Designing an antibody against a TrmB N-terminal domain protein

The target, a transcription regulator TrmB N-terminal domain-containing protein from a Candidatus Bathyarchaeota archaeon: MSLERIVKAIMSMNLSENDAQVYIFLALNGPHRAREISRRMDLYKGQLYRSLRNLRDKDIALATDHSPAVFSVIPFEKVLDMLVEIRKEQESAIRDAKEELLSSWQKVIKRNSKNN

The starting antibody Fv: VH: QVQLQESGPGLVEPSGTLSLTCAVSGGSITSKQRWTWVRQTPGTGLEWIGEININGRTEYNPSLKSRVTISVDKSKNQFSLKLSSVIAADTAAYYCARLEIVASPYEYWGQGTLVTVSS VL: DIQMTQSPSSLSASVGDRVSITCRASQNVSRSLNWYQQKPGKAPKLLINAASNLQSGVPSRVSGSGSGTDFTLTISSLQSEDFATYYCQQSFSAFLTFGQGTKVEIK

Predicted starting complex, target first:
């Protein structure tokens, strides 16, 4: 399995390439402070903190409460479990939208047919 | 495949400047990689000198920082090392390398070149 | 600076032996610890990154373990091509440092 496929899988969770790369860095290398991550990955401070925020908002990254904060990530298997759940939710939403729209469409067709 | 090759003078006089170039072939210097110099002696082993990215940002070994300049020439697909005010202890095999950002662990190293500091 | 100390500095072993090399960091480096193999006249070759991730083309008899400050490289059944010098290297900080090396020699 190529690293590129892993990056694309993570990005499919509405995450950027930088977000995926920060995730992979922490998953492989363990907990680090933002300064070390920024230097190792050649990311400007703003870019890094945006990615850390995006990952934390999805409950993929964690930060310690103390200064300087140490960042870590959940195991990749759990990230894939999250992706599976997102896909299930999307499938259900599409089914619900289809049923609702088809019902509305049938009402439009019946109305037009009676008026003619 | 990516290949790296060091070139430069093998002999440098004390207090002079060591100057090496690493030519990159089979790929291009990009912003996502770390272009690195490492040296080695039997007495000190492997020592990281520093690195540069495509945008010219550098990190240097603190013990060498005052004497080291690493630069990149995108048009020639090369990066370079200058070490000023050399002494006998700077005699070493010098390697250039491409060390990937952690997400892609592939590394490429040059064959190394011996630089001797002697009168 | 993060100092890396390897043990032993050298060892003699026979084909088929189990070999372990330890590396100690002067401070916590999480799993940002690499292992390299170097043969005479050659550049170092990355074997393991992030403490335990085996690189492509490296035989499964080679393994790495550890986190924090104490790390181990193990070769479960030494082969003739494994006689080389091995280095650990921390990549936790921006300033990479190597251990002093461990020479594995034929007995």
């Amino acid at each position: 399995m190529s690293l590129e496929r892993i990056v694309k899988a993570i990005m499919s969770m509405n995450l950027s390439e930088n977000d995926a790369q920060v995730y992979i860095f922490l998953a492989l290398n363990g907990p680090h402070r933002a300064r070390e991550i920024s230097r190792r990955m050649d990311l400007y401070k703003g870019q890094l903190y945006r990615s850390l925020r995006n990952l934390r908002d999805k409950d993929i990254a964690l930060a310690t409460d103390h200064s300087p904060a140490v960042f870590s990530v959940i195991p990749f298997e759990k990230v894939l479990d999250m992706l599976v759940e997102i896909r299930k939710e999307q499938e259900s939403a599409i089914r619900d939208a289809k049923e609702e729209l088809l019902s509305s469409w049938q009402k439009v067709i019946k109305r037009n047919s009676k008026n003619n | 495949q990516v290949q790296l090759q060091e070139s430069g003078p093998g002999l440098v006089e004390p207090s002079g400047t060591l100057s090496l170039t690493c030519a990159v072939s089979g790929g291009s210097i990009t912003s996502k990689q770390r272009w690195t110099w490492v040296r080695q002696t039997p007495g000190t082993g492997l020592e990281w000198i520093g690195e540069i990215n495509i945008n010219g940002r550098t990190e240097y070994n603190p013990s060498l920082k005052s004497r080291v300049t690493i630069s990149v020439d995108k048009s020639k697909n090369q990066f370079s090392l200058k070490l000023s005010s050399v002494i006998a202890a700077d005699t070493a095999a010098y390697y250039c390398a491409r060390l990937e950002i952690v997400a892609s662990p592939y590394e490429y190293w040059g064959q190394g070149t011996l630089v001797t500091v002697s009168s | 600076d993060i100092q890396m100390t390897q043990s032993p500095s050298s060892l003699s072993a026979s084909v088929g032996d189990r070999v372990s090399i330890t590396c100690r960091a002067s401070q916590n480096v999480s799993r940002s610890l690499n292992w390299y193999q170097q043969k005479p006249g050659k550049a170092p070759k990355l074997l393991i990154n992030a403490a335990s991730n085996l690189q492509s083309g490296v035989p499964s008899r080679v393994s790495g373990s550890g986190s924090g400050t104490d790390f181990t490289l193990t070769i479960s059944s030494l082969q003739s091509e494994d006689f080389a010098t091995y280095y650990c290297q921390q990549s936790f900080s921006a300033f990479l440092t190597f251990g002093q090396g461990t020479k594995v020699e034929i007995k």

The site spans target helices bearing Phe25, Leu28, Asn29, Glu36 and Arg39 to Met41, and loops at Gly30 to Arg33 and Asp42 to Tyr44. VL lies over Leu28 to Arg40, while VH reaches Phe25, Met41 and Asp42. Numbering is sequential along each chain, and residues without VH or VL belong to the target. All structures and binding effects here are computed, not measured. The starting design is the first lead.

Q: Does VH Ile101Trp affect binding?

A: It doesn't appear to in the prediction, and the current lead stays. Both side chains pack on Met41. Tryptophan adds a hydrogen bond to the Arg40 backbone, but VL Ser32 stops packing on Asn29, which may offset it.

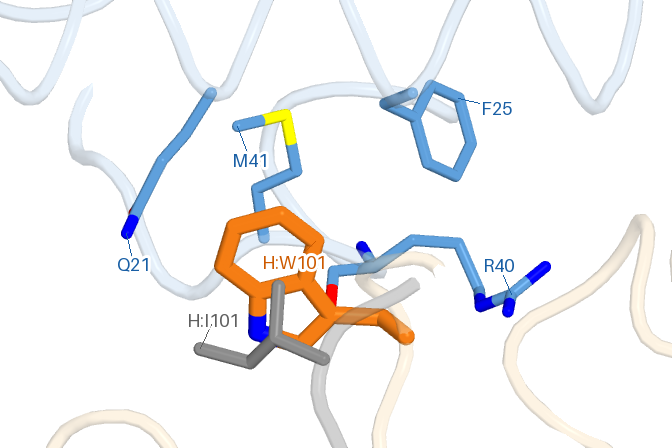
VH Ile101Trp near Arg40 and Met41, with the old side chain gray, the new one orange and target residues blue. These views use one predicted model apiece and draw its polar contacts as dashes; only those that persist from model to model count as bonds in the text.

Q: What's the verdict on VL Ser30Arg?

A: Unfavourable, with far weaker predicted binding. Serine rests on Gly30 and hydrogen-bonds to the Pro31 backbone. With arginine, no reliable complex emerges. A long, charged side chain may fit poorly against this turn.

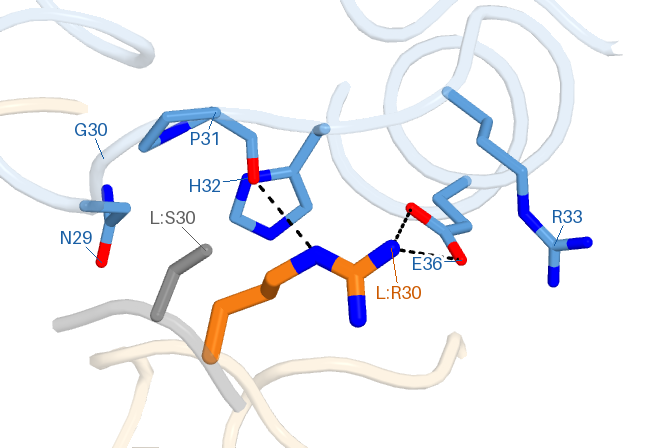
VL Ser30Arg beside Gly30, Pro31 and His32.

Q: Does VH Ile101Asn retain less affinity than the current lead?

A: No, it is predicted to hold more, and becomes the lead. Asparagine gives up the Met41 packing and finds no lasting partner, while VL Ser32 again stops packing on Asn29. The contacts don't explain the gain.

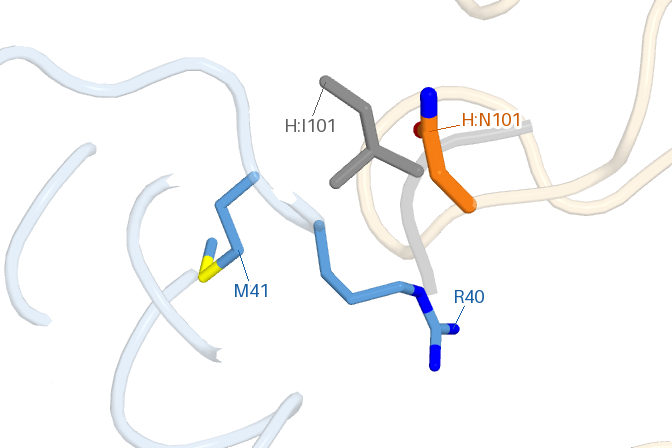
VH Ile101Asn near Arg40 and Met41.

Q: How should VH Glu59Arg + VH Glu100Arg rank against the current lead?

A: Far below it in predicted binding. VH Glu59 lies against Arg39, and VH Glu100 forms a salt bridge with Arg40. The candidate has no dependable placement, probably because it brings positive charges to two arginines, though neither change is tested alone.

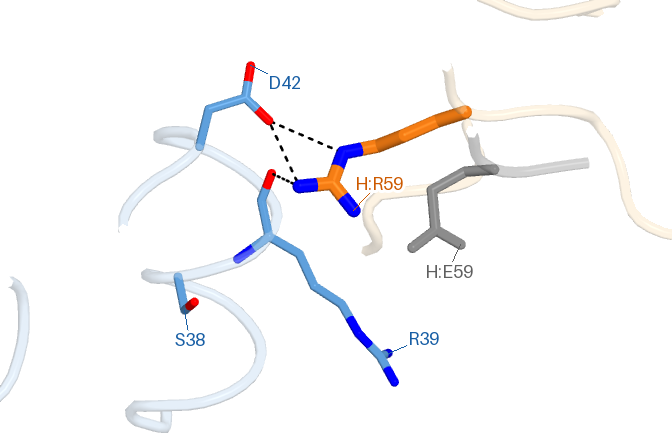
VH Glu59Arg near Arg39 and Asp42.

Q: Would VH Glu100Gln + VH Pro105Ser + VL Ser30Val disrupt binding?

A: Yes, modelled binding weakens. Neutral glutamine loses the Arg40 salt bridge. Valine packs on Gly30 but lacks serine's hydrogen bonds to the Asn29 and Pro31 backbone. VH position 105 has no stable contact either way. The antibody also shifts, taking VH Val102 off Phe25 and bringing VH Arg57 near the like-charged Arg39, so the blame is hard to assign.

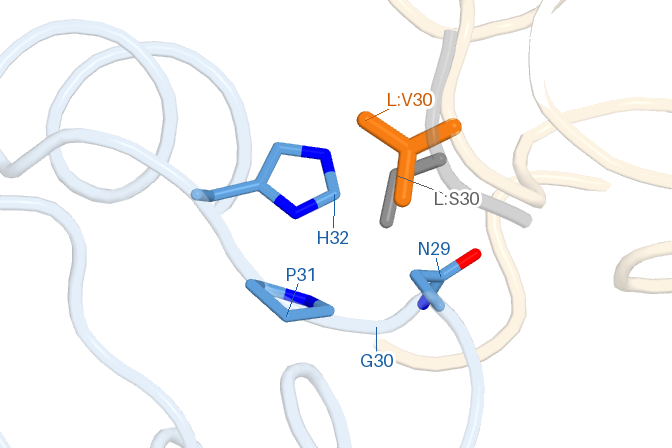
VL Ser30Val beside Asn29, Gly30 and Pro31.

Q: Is VH Val102Met + VL Ser30Gln + VL Ser91Trp positive, negative or null for affinity?

A: Strongly negative, by prediction. VH Val102 nestles against Gln21, Ile24 and Phe25, VL Ser30 bonds to the target backbone, and VL Ser91 hydrogen-bonds to Arg40. All three grow larger, and the model cannot place the candidate with confidence. Crowding at any of them could be responsible.

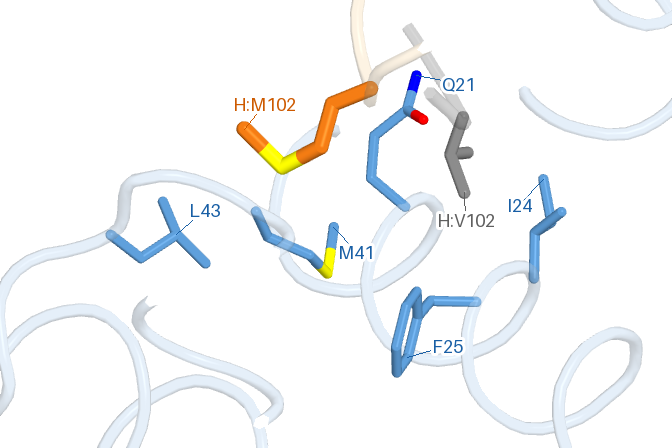
VH Val102Met near Ile24 and Phe25, with the variant laid onto the earlier design's pose.

Q: Does VL Arg31Asn + VL Ser32Asn affect binding?

A: It seems to: computed binding weakens sharply. VL Arg31 hydrogen-bonds to the backbone from Ala27 to Asn29, and VL Ser32 to Asn29, His32 and Arg40. No trustworthy complex remains. The asparagines are polar too, so length and shape probably matter.

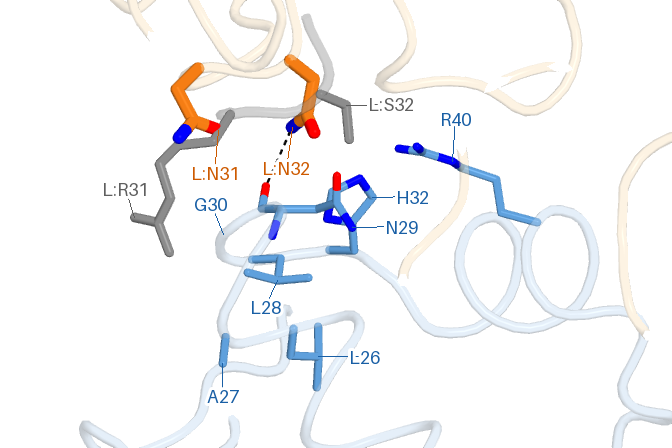
VL Arg31Asn + VL Ser32Asn near Leu28, Asn29 and His32.

Q: What's the verdict on VL Ser32Glu?

A: Unfavourable, with a large predicted loss and no credible docking. An acid near Arg40 looks attractive, but serine's hydroxyl already serves Asn29, His32 and Arg40. Glutamate is probably too large for that space, as asparagine may be.

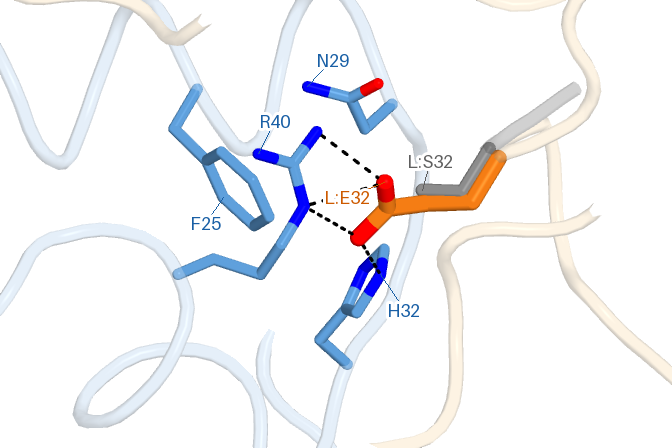
VL Ser32Glu among Asn29, His32 and Arg40.

Q: Does VH Arg57Tyr + VL Arg31Val retain less affinity than the current lead?

A: Yes, far less is predicted, and its placement is uncertain. VH Arg57 contacts Arg39 and forms a salt bridge with Asp42, which tyrosine cannot do. Valine has no side-chain donor to replace VL Arg31 at the backbone of Ala27 and Leu28. Either loss could matter.

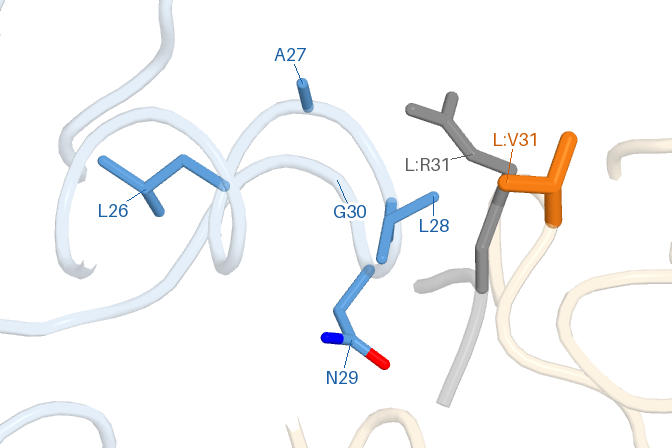
VL Arg31Val near Ala27, Leu28 and Asn29.

Q: How should VH Arg34Lys + VH Asn53Ser + VH Asn55Lys rank?

A: Above the current lead in predicted binding, so it takes over. VH Lys34 still sits near the like-charged Arg40, but now hydrogen-bonds to the Arg39 and Arg40 backbone. VH Ser53 keeps the hydrogen bond to Asp42, which VH position 55 only grazes before and after. Salt bridges appear from VH Lys32 to Glu17 and VH Glu51 to Arg40, although VL Ser91 loses a bond to Arg40. The new pairings may explain the gain, but no single change can claim it.

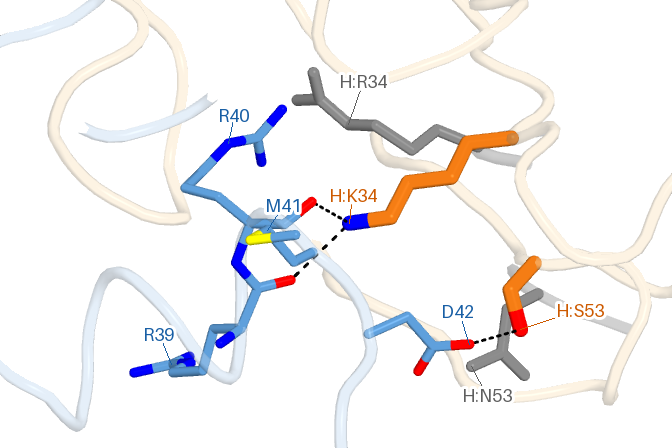
VH Arg34Lys + VH Asn53Ser near Arg39, Arg40 and Asp42.

Q: Would VH Ile54Leu + VL Phe92Tyr disrupt binding?

A: No, it enhances predicted binding, and both changes carry forward. Tyrosine keeps the ring packing on His32 and Glu36 and adds a hydrogen bond to the Arg33 backbone. VH position 54 stays clear of the target, but neighbouring VH Lys55 now bonds to the Asp42 backbone. Either change could contribute.

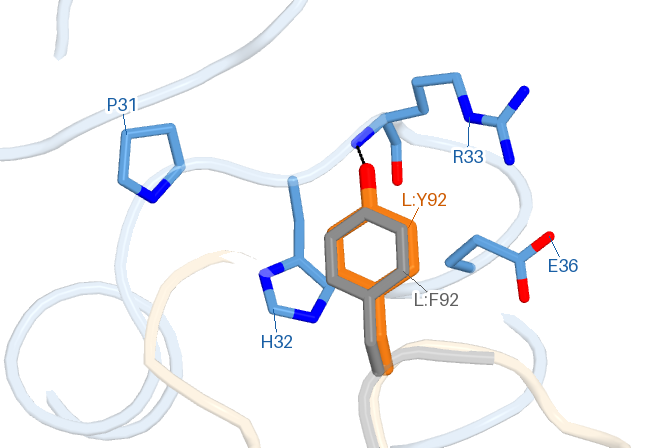
VL Phe92Tyr beside His32, Arg33 and Glu36.

Q: Is VH Ile29Met + VH Ser104Pro + VL Phe95His positive, negative or null for affinity?

A: Negative, according to the model. None of these positions holds a steady contact before or after, so the effect is probably indirect, perhaps through loop shape. The bridge from VH Glu51 to Arg40 and the bond from VL Ser32 to His32 disappear, and VH Arg57 approaches Arg39.

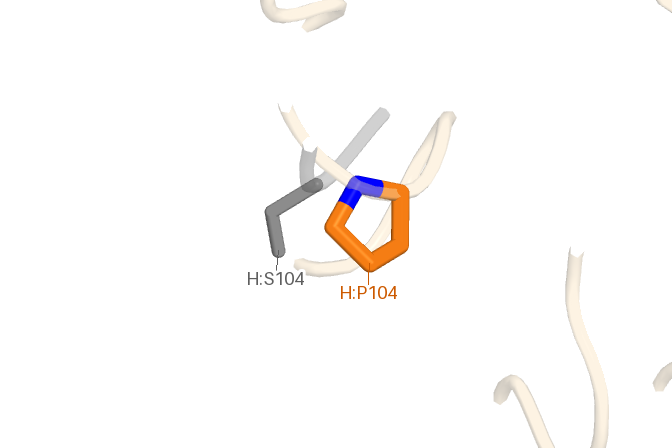
VH Ser104Pro, with no target residue close enough to draw.

Q: Does VH Ala103Ser + VL Tyr92Gln affect binding?

A: It seems to: predicted binding weakens. Alanine only brushes Leu28, whereas serine packs on Ile24. Glutamine hydrogen-bonds to Pro31 and His32 but loses tyrosine's contacts with Glu36 and Arg33. The ring may be worth more than the new bonds, though it is not removed alone.

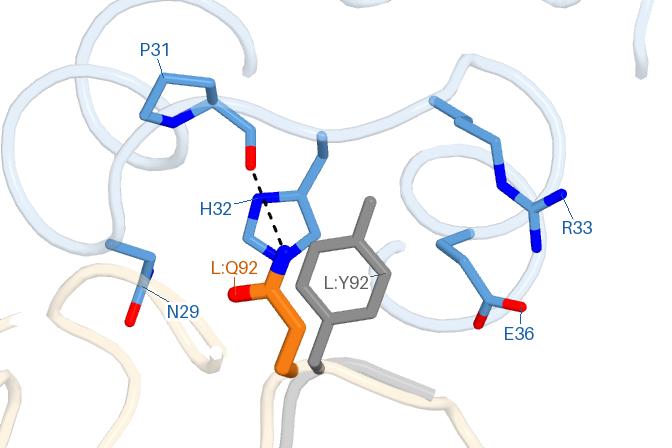
VL Tyr92Gln near Pro31, His32, Arg33 and Glu36.

Q: What's the verdict on VH Leu99Ser + VH Ala103Gly + VL Phe95His?

A: Neutral: predicted binding is about unchanged, and the current lead stays. The VH changes trim side chains that hardly reach the target. Histidine gains a hydrogen bond to Arg39, while VH Lys32 stops packing on Gln21. These small effects may cancel.

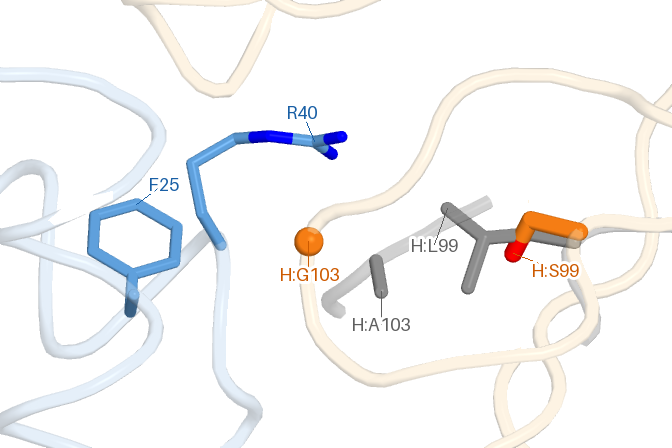
VH Leu99Ser + VH Ala103Gly near Phe25 and Arg40, with the old binder laid onto the new pose.

Q: Does VH Arg57Asn + VH Ala103Gly + VL Phe95His retain less affinity than the current lead?

A: Yes, it is predicted to retain less. Glycine again makes only glancing contact, and histidine again bonds to Arg39. Both appear in the preceding neutral candidate, which points to VH Arg57Asn, although VH position 99 also differs. Asparagine replaces the Asp42 salt bridge with an uncharged hydrogen bond, probably a poorer match.

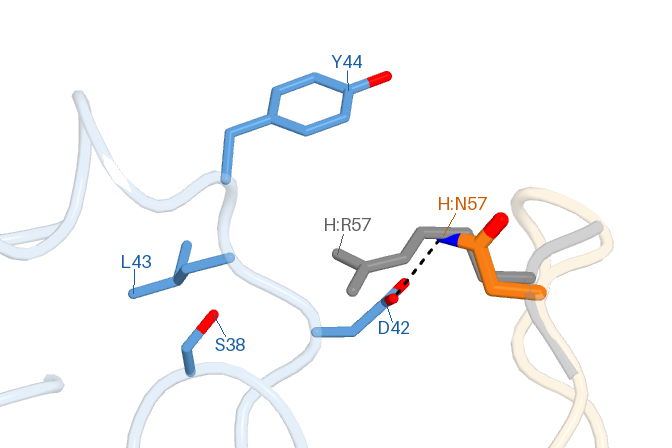
VH Arg57Asn near Asp42 and Tyr44.

Q: How should VH Lys55Leu rank?

A: Below the current lead in predicted binding. Leucine packs on Asp42 but loses lysine's hydrogen bond to its backbone, and the bridge from VH Glu51 to Arg40 also goes. A nonpolar side chain probably suits this acidic spot poorly.

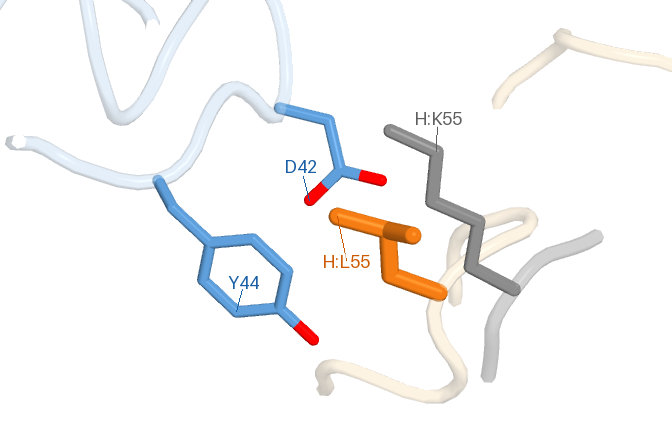
VH Lys55Leu near Asp42 and Tyr44.

The best design combines VH Arg34Lys + VH Asn53Ser + VH Ile54Leu + VH Asn55Lys + VH Ile101Asn + VL Phe92Tyr. It is predicted to bind far better than the start, with a confidently modelled interface.

Its sequence: VH: QVQLQESGPGLVEPSGTLSLTCAVSGGSITSKQKWTWVRQTPGTGLEWIGEISLKGRTEYNPSLKSRVTISVDKSKNQFSLKLSSVIAADTAAYYCARLENVASPYEYWGQGTLVTVSS VL: DIQMTQSPSSLSASVGDRVSITCRASQNVSRSLNWYQQKPGKAPKLLINAASNLQSGVPSRVSGSGSGTDFTLTISSLQSEDFATYYCQQSYSAFLTFGQGTKVEIK

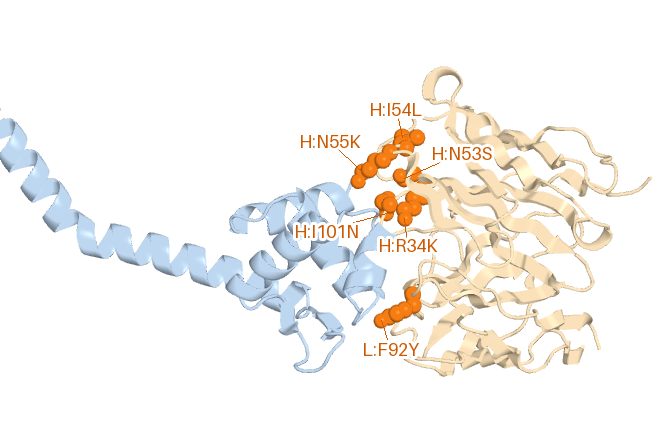
The whole final complex, with the target pale blue, the binder pale orange and side chains that differ from the start as orange spheres.

Along Leu28 to Arg33, the predictions favor small hydroxyl side chains at VL 30 and 32, arginine reaching the target backbone from VL 31, and tyrosine at VL 92 lying over His32 and Glu36. Around Arg39 and Arg40, they favor keeping glutamates at VH 51, 59 and 100, with VH Lys34 bonding to the backbone. Asp42 appears to suit hydrogen-bond donors and positive charge, supplied by VH Ser53, Lys55 and Arg57. Compact VH Val102 covers Ile24 and Phe25, while VH 101 does better with asparagine than with either hydrophobic residue tried. Several of these preferences rest on combined changes. The predictions argue against enlarging the VL serines, turning the acids near the target's arginines into bases, and removing positive charge beside Asp42.